A phenylalanine on one strand of the target lay where two helices of the binder met its surface. That target was the 50S ribosomal protein L7/L12 from Tolypothrix, possibly just one domain of it, and the binder was a helical miniprotein of 93 residues.

The target sequence: MSSPPAEITVECPQCGQYYDAWYRPSLNFMLEDFDDEYIERVSTSTCPYCGCKASLGVLIVNKTGDFNFQLPQANFRRKDEEAMCSIKIESFDSSKRLDVMKVLREITGLGLMEVKSLLDNIPEIIMRDIEQRKAELFKRDLEAAGAEISLKCF

The starting binder: QSEEDWAEFTSLALELLVNFKKAAKKGEKPSVSAIRAVRRLVRFFKKKKSGEAEERAKKAKNLVKKASDDPDDMESALKKIKKLLKKLAKILV

In silico complex, binder last:
């Protein structure tokens, strides 16, 4: 069975920027023939920022019905799935340092000295791999406490 | 409907394989992207209400979690994960 095109968000393996693309995850040679140009066109994408051409992979079902995975070079997710975020503290109101520390301890579970060191070394990523909904809640709490927060979501 | 299911499965499988292979090549534990992909595979097959398929997807998840605890087993885990994914693909067909 060949798949319809799938819409995805790709992380460029060269420059790290995110962009929208599409590909066909599977091609079934028992049902149709595909030439190499077509396979390349539907299984690769080009980063609009740096020009890197990246393989998105493909599952091939050959003429004898065997399955073969050609592995992708790039990380991607389906466009309709919830992104995972990193949370970065850019700065904070120095008069509210203790309020920010309290929220950071609550959110991260880190000890007082670890949180102090973190704030002494900003800008700093304080959490990674957080579901976007949860990351947005943490951002709101930290901003209310006096911090400037940015999210990078993929 | 089966075209959409096949597309979702293959996308998740490819995402899992690329992220697991990259970590194995670097000698690192599995990335969050690999963990996310395998969790989504378990959820995908849970919705299919096939106990056999769900159990195989959970085995793949357990291999990813074990490799997170012991990265030296990453290559062996990758081979086992590929085999499980091929079996899961045949269940969907």
């Amino acid at each position: 069975m060949s798949s319809p095109p799938a819409e995805i968000t790709v992380e460029c393996p060269q420059c790290g920027q995110y962009y929208d693309a599409w590909y066909r995850p599977s091609l079934n040679f028992m049902l149709e023939d595909f030439d190499d140009e077509y396979i390349e066109r539907v299984s690769t994408s080009t980063c609009p920022y740096c020009g890197c051409k990246a393989s998105l992979g493909v599952l091939i079902v050959n003429k004898t019905g065997d399955f073969n995975f050609q592995l992708p070079q790039a990380n991607f997710r389906r466009k309709d799935e919830e992104a995972m975020c990193s949370i970065k503290i850019e700065s904070f109101d120095s008069s509210k340092r203790l309020d920010v520390m309290k929220v950071l301890r609550e959110i991260t579970g880190l000890g007082l000295m670890e949180v102090k060191s973190l704030l002494d070394n900003i800008p700093e990523i304080i959490m990674r791999d957080i579901e976007q909904r949860k990351a947005e809640l943490f951002k709101r709490d930290l901003e209310a406490a006096g911090a400037e927060i940015s999210l990078k979501c993929f | 409907q089966s075209e959409e299911d096949w597309a979702e499965f293959t996308s998740l499988a490819l995402e899992l394989l690329v992220n697991f292979k990259k970590a194995a090549k670097k000698g690192e534990k599995p990335s969050v992207s690999a963990i996310r992909a395998v969790r989504r595979l378990v959820r995908f097959f849970k919705k299919k209400k096939s106990g056999e398929a769900e159990e195989r997807a959970k085995k793949a998840k357990n291999l990813v979690k074990k490799a997170s605890d012991d990265p030296d087993d990453m290559e062996s885990a990758l081979k086992k994960i590929k085999k499980l994914l091929k079996k899961l693909a045949k269940i969907l067909v």

Every structure and every change in binding that follows was computed, not measured.

The phenylalanine was the target's Phe69, touched by Ala13 and Leu17 on the binder's first helix and by Leu85 and Lys86 on its fourth. Each variant was built on the best design so far, the template, and compared with it.

## Tryptophan at 14

With L14W, the binder's predicted hold on the target was essentially unchanged. Leu14, on the first helix, had rested against the target's Val58 and Pro72. Tryptophan hydrogen-bonded to Tyr23 and spread across Pro25 and Gly57 through Leu59. But the pose shifted, and the binder's Trp6 traded the target's Ser26 and Leu59 for Asn28 and Val61, so gains and losses may have cancelled.

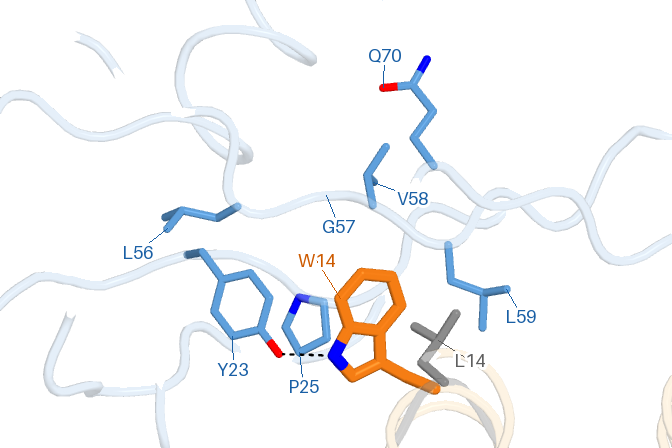
L14W near the target's Tyr23, Pro25 and Val58, with the old binder laid onto the new pose, the old side chain gray, the new one orange and target residues blue. The close-ups each come from a single predicted structure, whose polar contacts are dashed; a bond that most other predictions lack is treated as absent in the text.

## Tyrosine at 6

W6Y rendered the binder neither more nor less potent in the prediction. Trp6, early in the first helix, had hydrogen-bonded to the target's Ser26 and Met1 backbone while touching Leu59 and Phe67. Tyrosine is also an aromatic hydrogen-bond donor, but this variant's placement was too uncertain to show whether it did the same job.

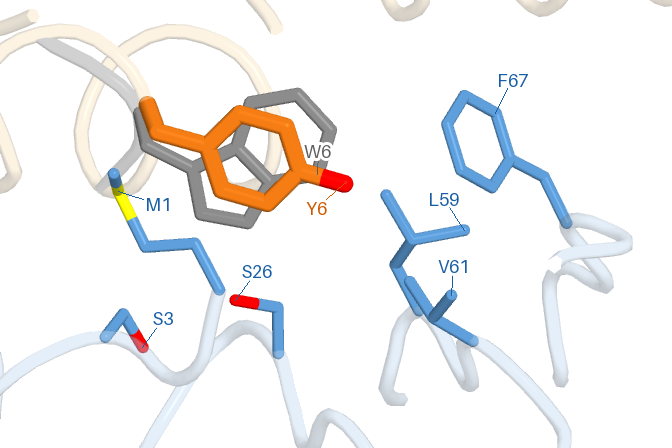
W6Y laid onto the earlier design's pose, near the target's Met1, Ser26, Leu59 and Phe67.

## Phenylalanine at 14

The modeled complex suggested that L14F did not appreciably change binding. The ring covered the same target patch as tryptophan had, from Tyr23 to Leu59, without the hydrogen bond. Meanwhile the binder's Trp6, Thr10 and Ala13 each gave up a contact, perhaps the price of fitting a larger side chain.

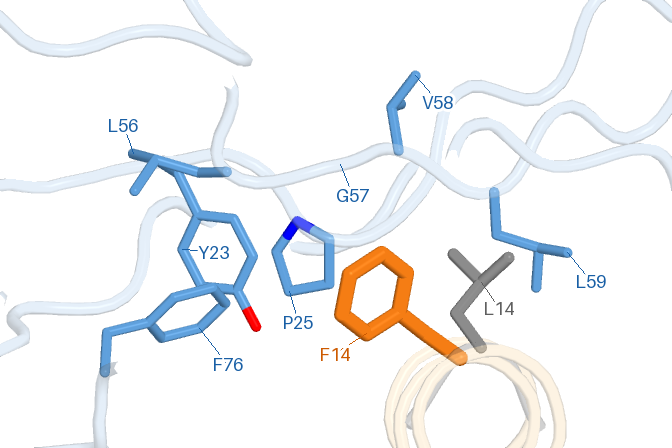
L14F beside the target's Tyr23, Pro25 and Val58, with the old binder laid onto the new pose.

## Positions 3, 6 and 8

With E3L/W6R/E8G, the predicted hold loosened. The binder's Glu3 had only grazed the target's N-terminus, and its Glu8 had sat near a like charge, the target's Glu81. No reliable pose emerged. Losing the aromatic ring at 6 or putting a flexible glycine into the helix could have hurt, but the replacements were not separated.

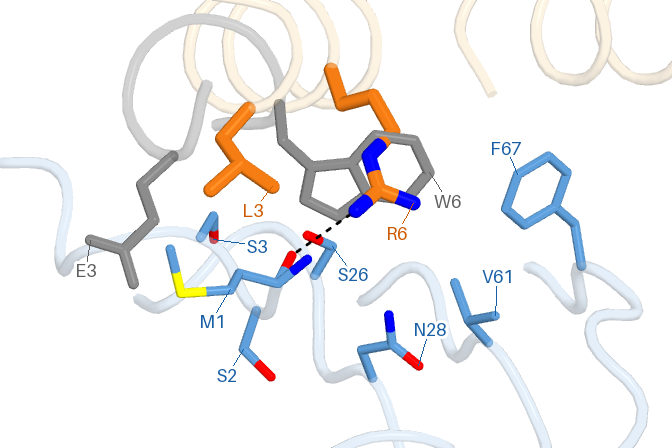
W6R and E3L near the target's Met1, Ser3, Ser26 and Phe67.

## Lysine at 13

A13K made the binder a weaker predicted partner. Ala13 had sat against the target's Phe69, and a long, charged side chain probably suited that close, nonpolar spot poorly. The model could not place the variant well enough to confirm this.

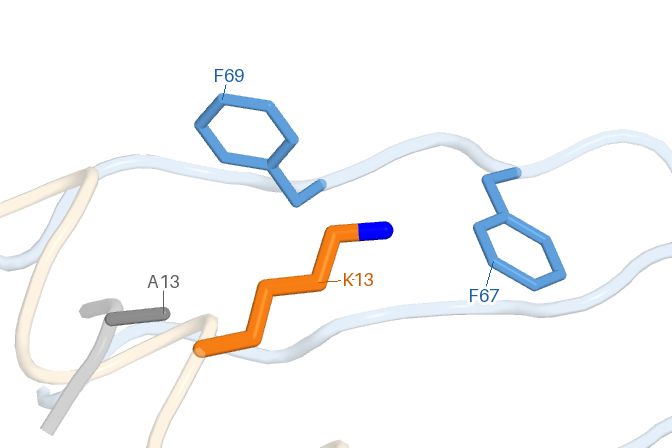
A13K beside the target's Phe67 and Phe69.

## Isoleucine at 14

Modeling suggested that L14I loosened binding, and it left the pose uncertain. Isoleucine is as hydrophobic as the leucine that had touched the target's Val58 and Pro72, but it branches next to the backbone. Since both larger aromatics had been tolerated, shape seemed a likelier problem than size.

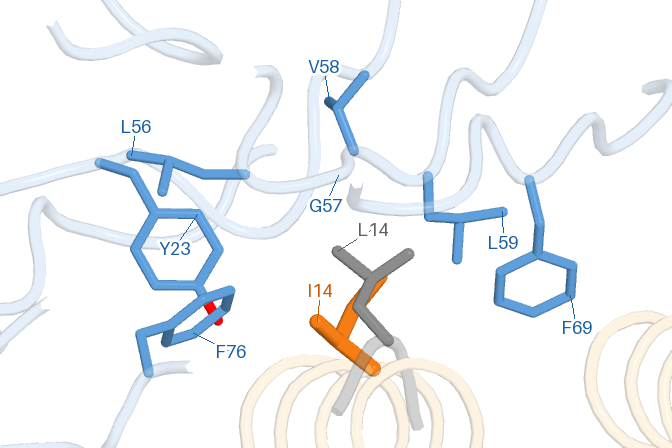
L14I near the target's Tyr23, Val58, Leu59 and Phe69.

## Valine at 10

With T10V, the computed hold tightened greatly. Thr10, on the first helix, had touched the target's Leu59; valine kept that contact and added Pro25. The two side chains have nearly the same shape, with a methyl replacing a hydroxyl, so the gain plausibly came from removing a polar group from a greasy patch. The binder's Trp6 also reached the target's Ser3, and its Leu14 reached Leu71. This variant became the template.

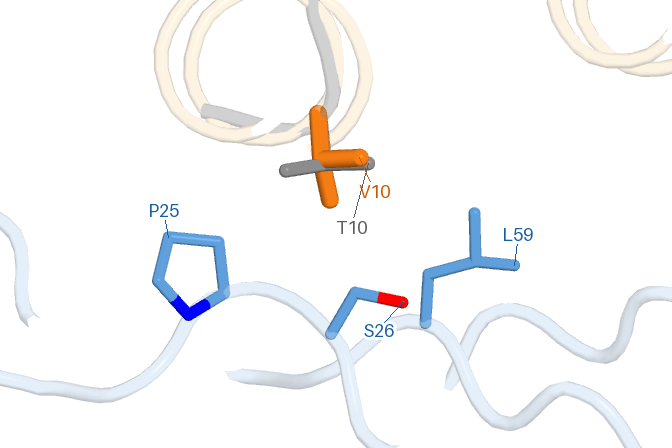
T10V beside the target's Pro25, Ser26 and Leu59.

## Aspartate at 11

S11D rendered the binder far less potent in the prediction. The binder's Ser11 had hydrogen-bonded to the target's Tyr23 and touched Arg78. Aspartate kept both and added a salt bridge to Arg78, while the binder's Glu3 and Trp6 lost some packing. The contacts hardly explained so large a drop, though stripping water from a carboxylate can cost more than a salt bridge repays.

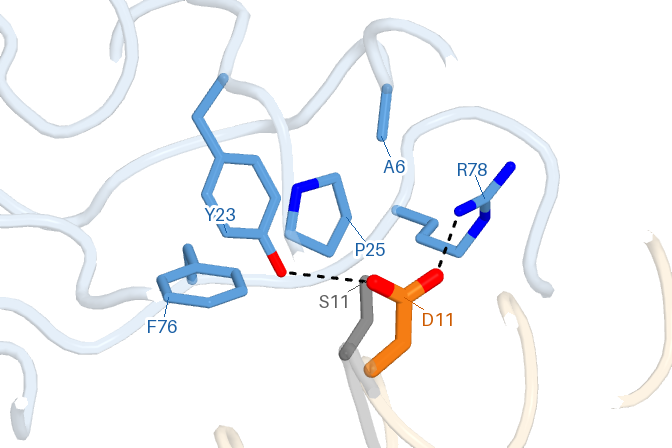
S11D near the target's Tyr23, Phe76 and Arg78.

## Positions 2, 40 and 85

The model suggested that S2T/R40A/L85K loosened binding sharply, and it offered no dependable pose. In the template, the binder's Ser2 and Arg40 only brushed the target, whereas Leu85 lay against the target's Phe69. A second lysine aimed at that ring was the natural suspect, although it was never tested alone.

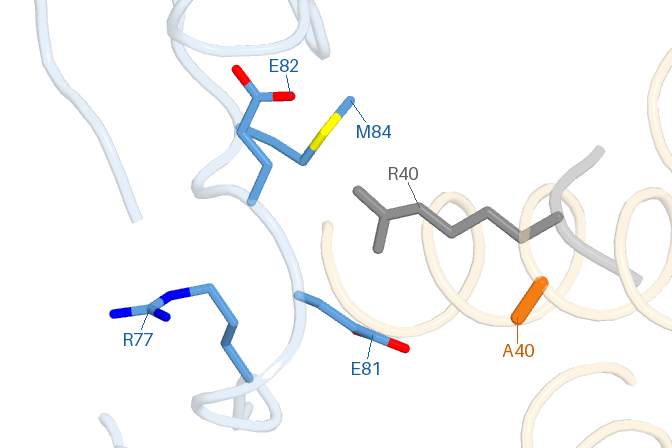
R40A near the target's Arg77, Glu81 and Met84.

## Positions 6, 15 and 18

With W6Y/E15Q/V18Y, the predicted hold tightened. The binder's Tyr6 kept the hydrogen bond to the target's Ser26 but no longer reached Leu59 or Phe67. Glu15 had scarcely met the target; neutral glutamine hydrogen-bonded to Glu81, which glutamate would tend to repel, and to the Phe76 backbone. Val18 had touched only the target's Pro72, while tyrosine lay along the loop from Pro72 to Asn75.

Because W6Y alone had been neutral on an earlier template, positions 15 and 18 were the likelier contributors, though neither was isolated. All three replacements were carried forward.

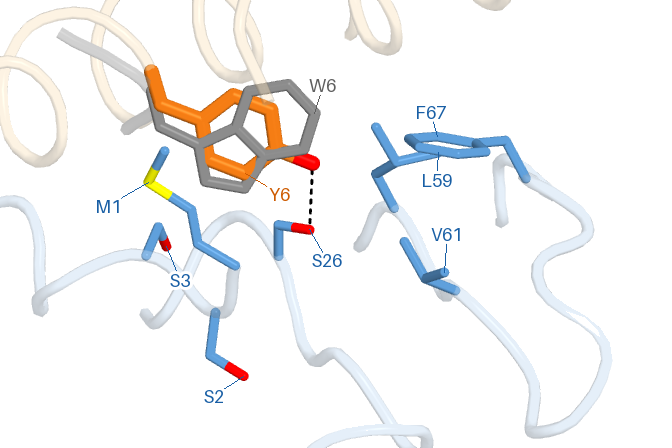
W6Y near the target's Met1, Ser3 and Ser26.

## Positions 8, 33 and 44

E8R/S33R/F44L rendered the binder more potent by prediction. The binder's Glu8 and Ser33 had made only glancing contact. Arg8 formed a salt bridge with the target's Asp80, though it also sat near the like-charged Arg78. Arg33, on the second helix, paired with the target's Asp129, lay against Met84 and Phe154, and hydrogen-bonded to the Phe154 backbone. Position 44 had no lasting target contact either way. Long side chains reaching acidic partners offered a plausible explanation, and the three replacements entered the template together.

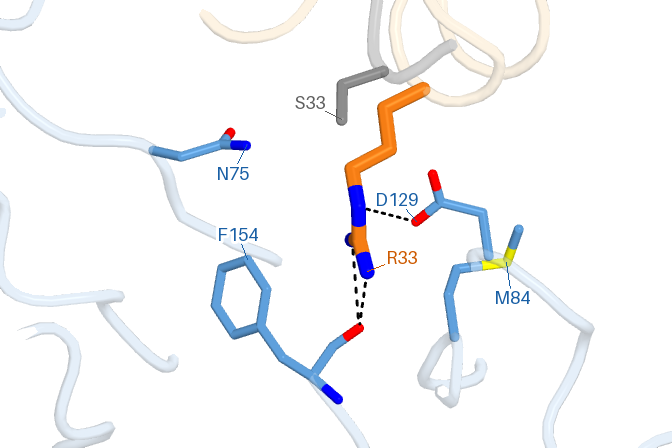
S33R near the target's Met84, Asp129 and Phe154.

## Positions 36, 89 and 90

The modeled complex suggested that R36F/A89L/K90R left binding about where it was. On the fourth helix, Leu89 extended alanine's contact with the target's Phe67 to Leu59 and Phe69, and Arg90 added a hydrogen bond to the Gly65 backbone. Phe36 kept touching the target's Met84 and reached Asp129, but lost arginine's hydrogen bond to the Glu82 backbone. The binder's Gln15 also let go of Glu81. The added packing brought no net benefit, and the template stayed.

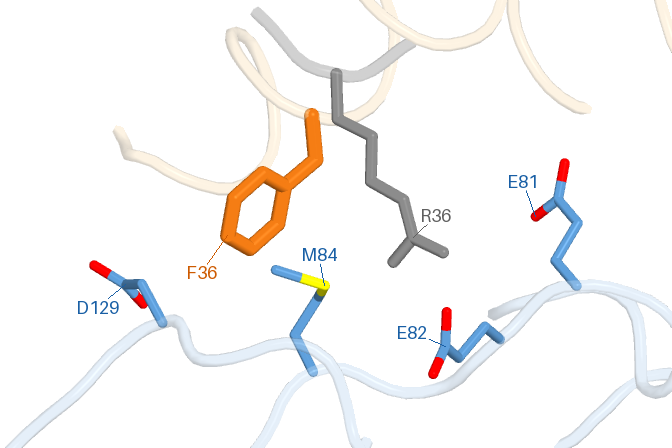
R36F near the target's Glu82, Met84 and Asp129.

## Positions 3, 7 and 36

With E3P/A7S/R36N, the computed hold was much the same. The binder's Pro3 touched the target's Met1 and Pro4 as glutamate had. Ser7 kept alanine's contact with Pro4 and added hydrogen bonding to the target's Arg78, but the short Asn36 lost the bond to Glu82 and nearly left Met84. One change may have offset the other.

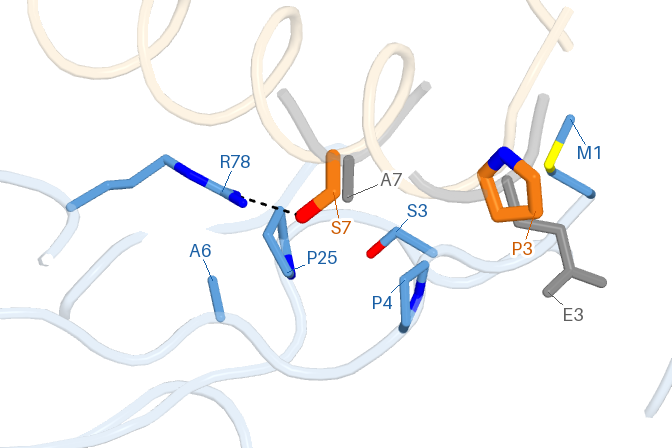
A7S and E3P near the target's Met1, Pro4 and Arg78.

## Positions 13, 14 and 85

A13D/L14F/L85H lowered the binder's predicted potency. All three template residues had touched the target's Phe69. Now Asp13 made no stable contact, Phe14 exchanged Phe69 for Val58, and His85 merely skimmed the ring. L14F had earlier been neutral, so the polar replacements at 13 and 85 looked more responsible, in keeping with the lysine variants there.

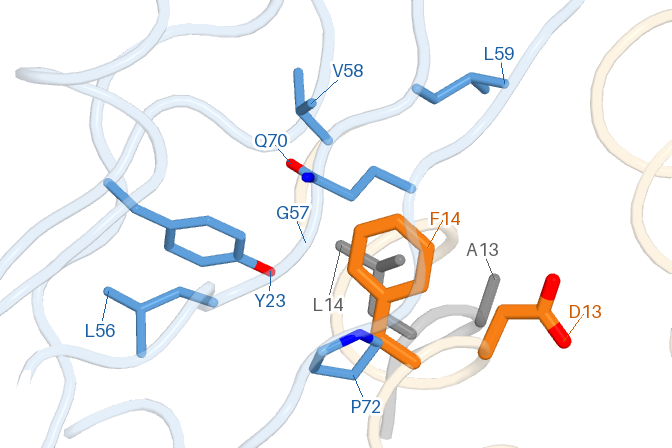
L14F and A13D near the target's Tyr23, Val58 and Pro72.

## Positions 14, 40 and 86

The model suggested that L14R/R40H/K86D loosened binding severely. Arg14 hydrogen-bonded to the target's Leu56 backbone but abandoned leucine's contacts with Gly57, Phe69 and Pro72. His40 lost arginine's salt bridge to the target's Glu81, and Asp86 hydrogen-bonded to the Phe69 backbone without packing on that residue as lysine had. A charge in the hydrophobic center was a likely cause, though all three could have contributed.

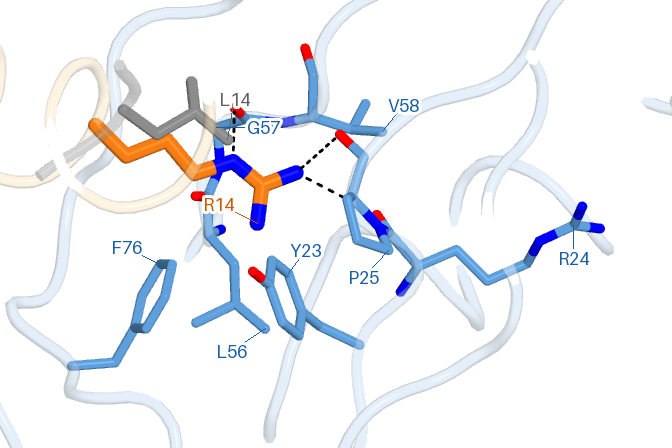
L14R near the target's Tyr23, Leu56 and Phe76.

## What this target wanted

The best design carried W6Y/E8R/T10V/E15Q/V18Y/S33R/F44L. It was predicted to bind far better than the start, with a confidently modeled interface.

Its sequence: QSEEDYARFVSLALQLLYNFKKAAKKGEKPSVRAIRAVRRLVRLFKKKKSGEAEERAKKAKNLVKKASDDPDDMESALKKIKKLLKKLAKILV

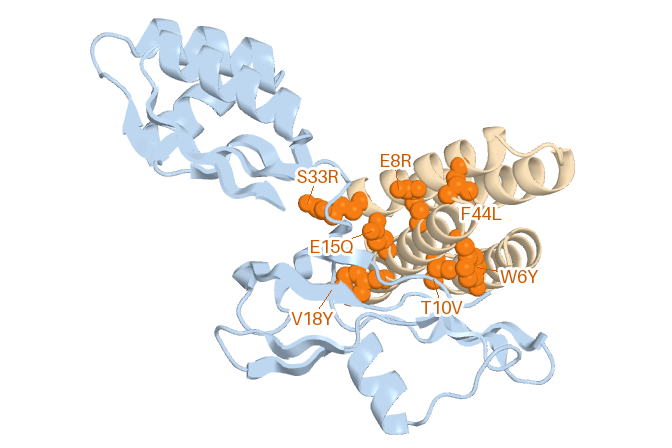
The whole final complex, with the target pale blue, the binder pale orange and side chains that differ from the start as orange spheres.

The predictions favored a nonpolar center on the binder: valine at 10 against the target's Pro25 and Leu59, the clearest single gain, and Ala13, Leu14, Leu17 and Leu85 around its Phe69. Position 14 tolerated aromatics without benefit, and position 6 accepted tryptophan or tyrosine beside the target's Ser26.

Around that center, with evidence only from combined replacements, they favored glutamine at 15, tyrosine at 18 along the target's Pro72 loop, and arginines at 8 and 33 facing its Asp80 and Asp129. They argued against isoleucine at 14, against charged or polar side chains at 13, 14 and 85, and against aspartate in place of the small, neutral Ser11, even with a salt bridge on offer.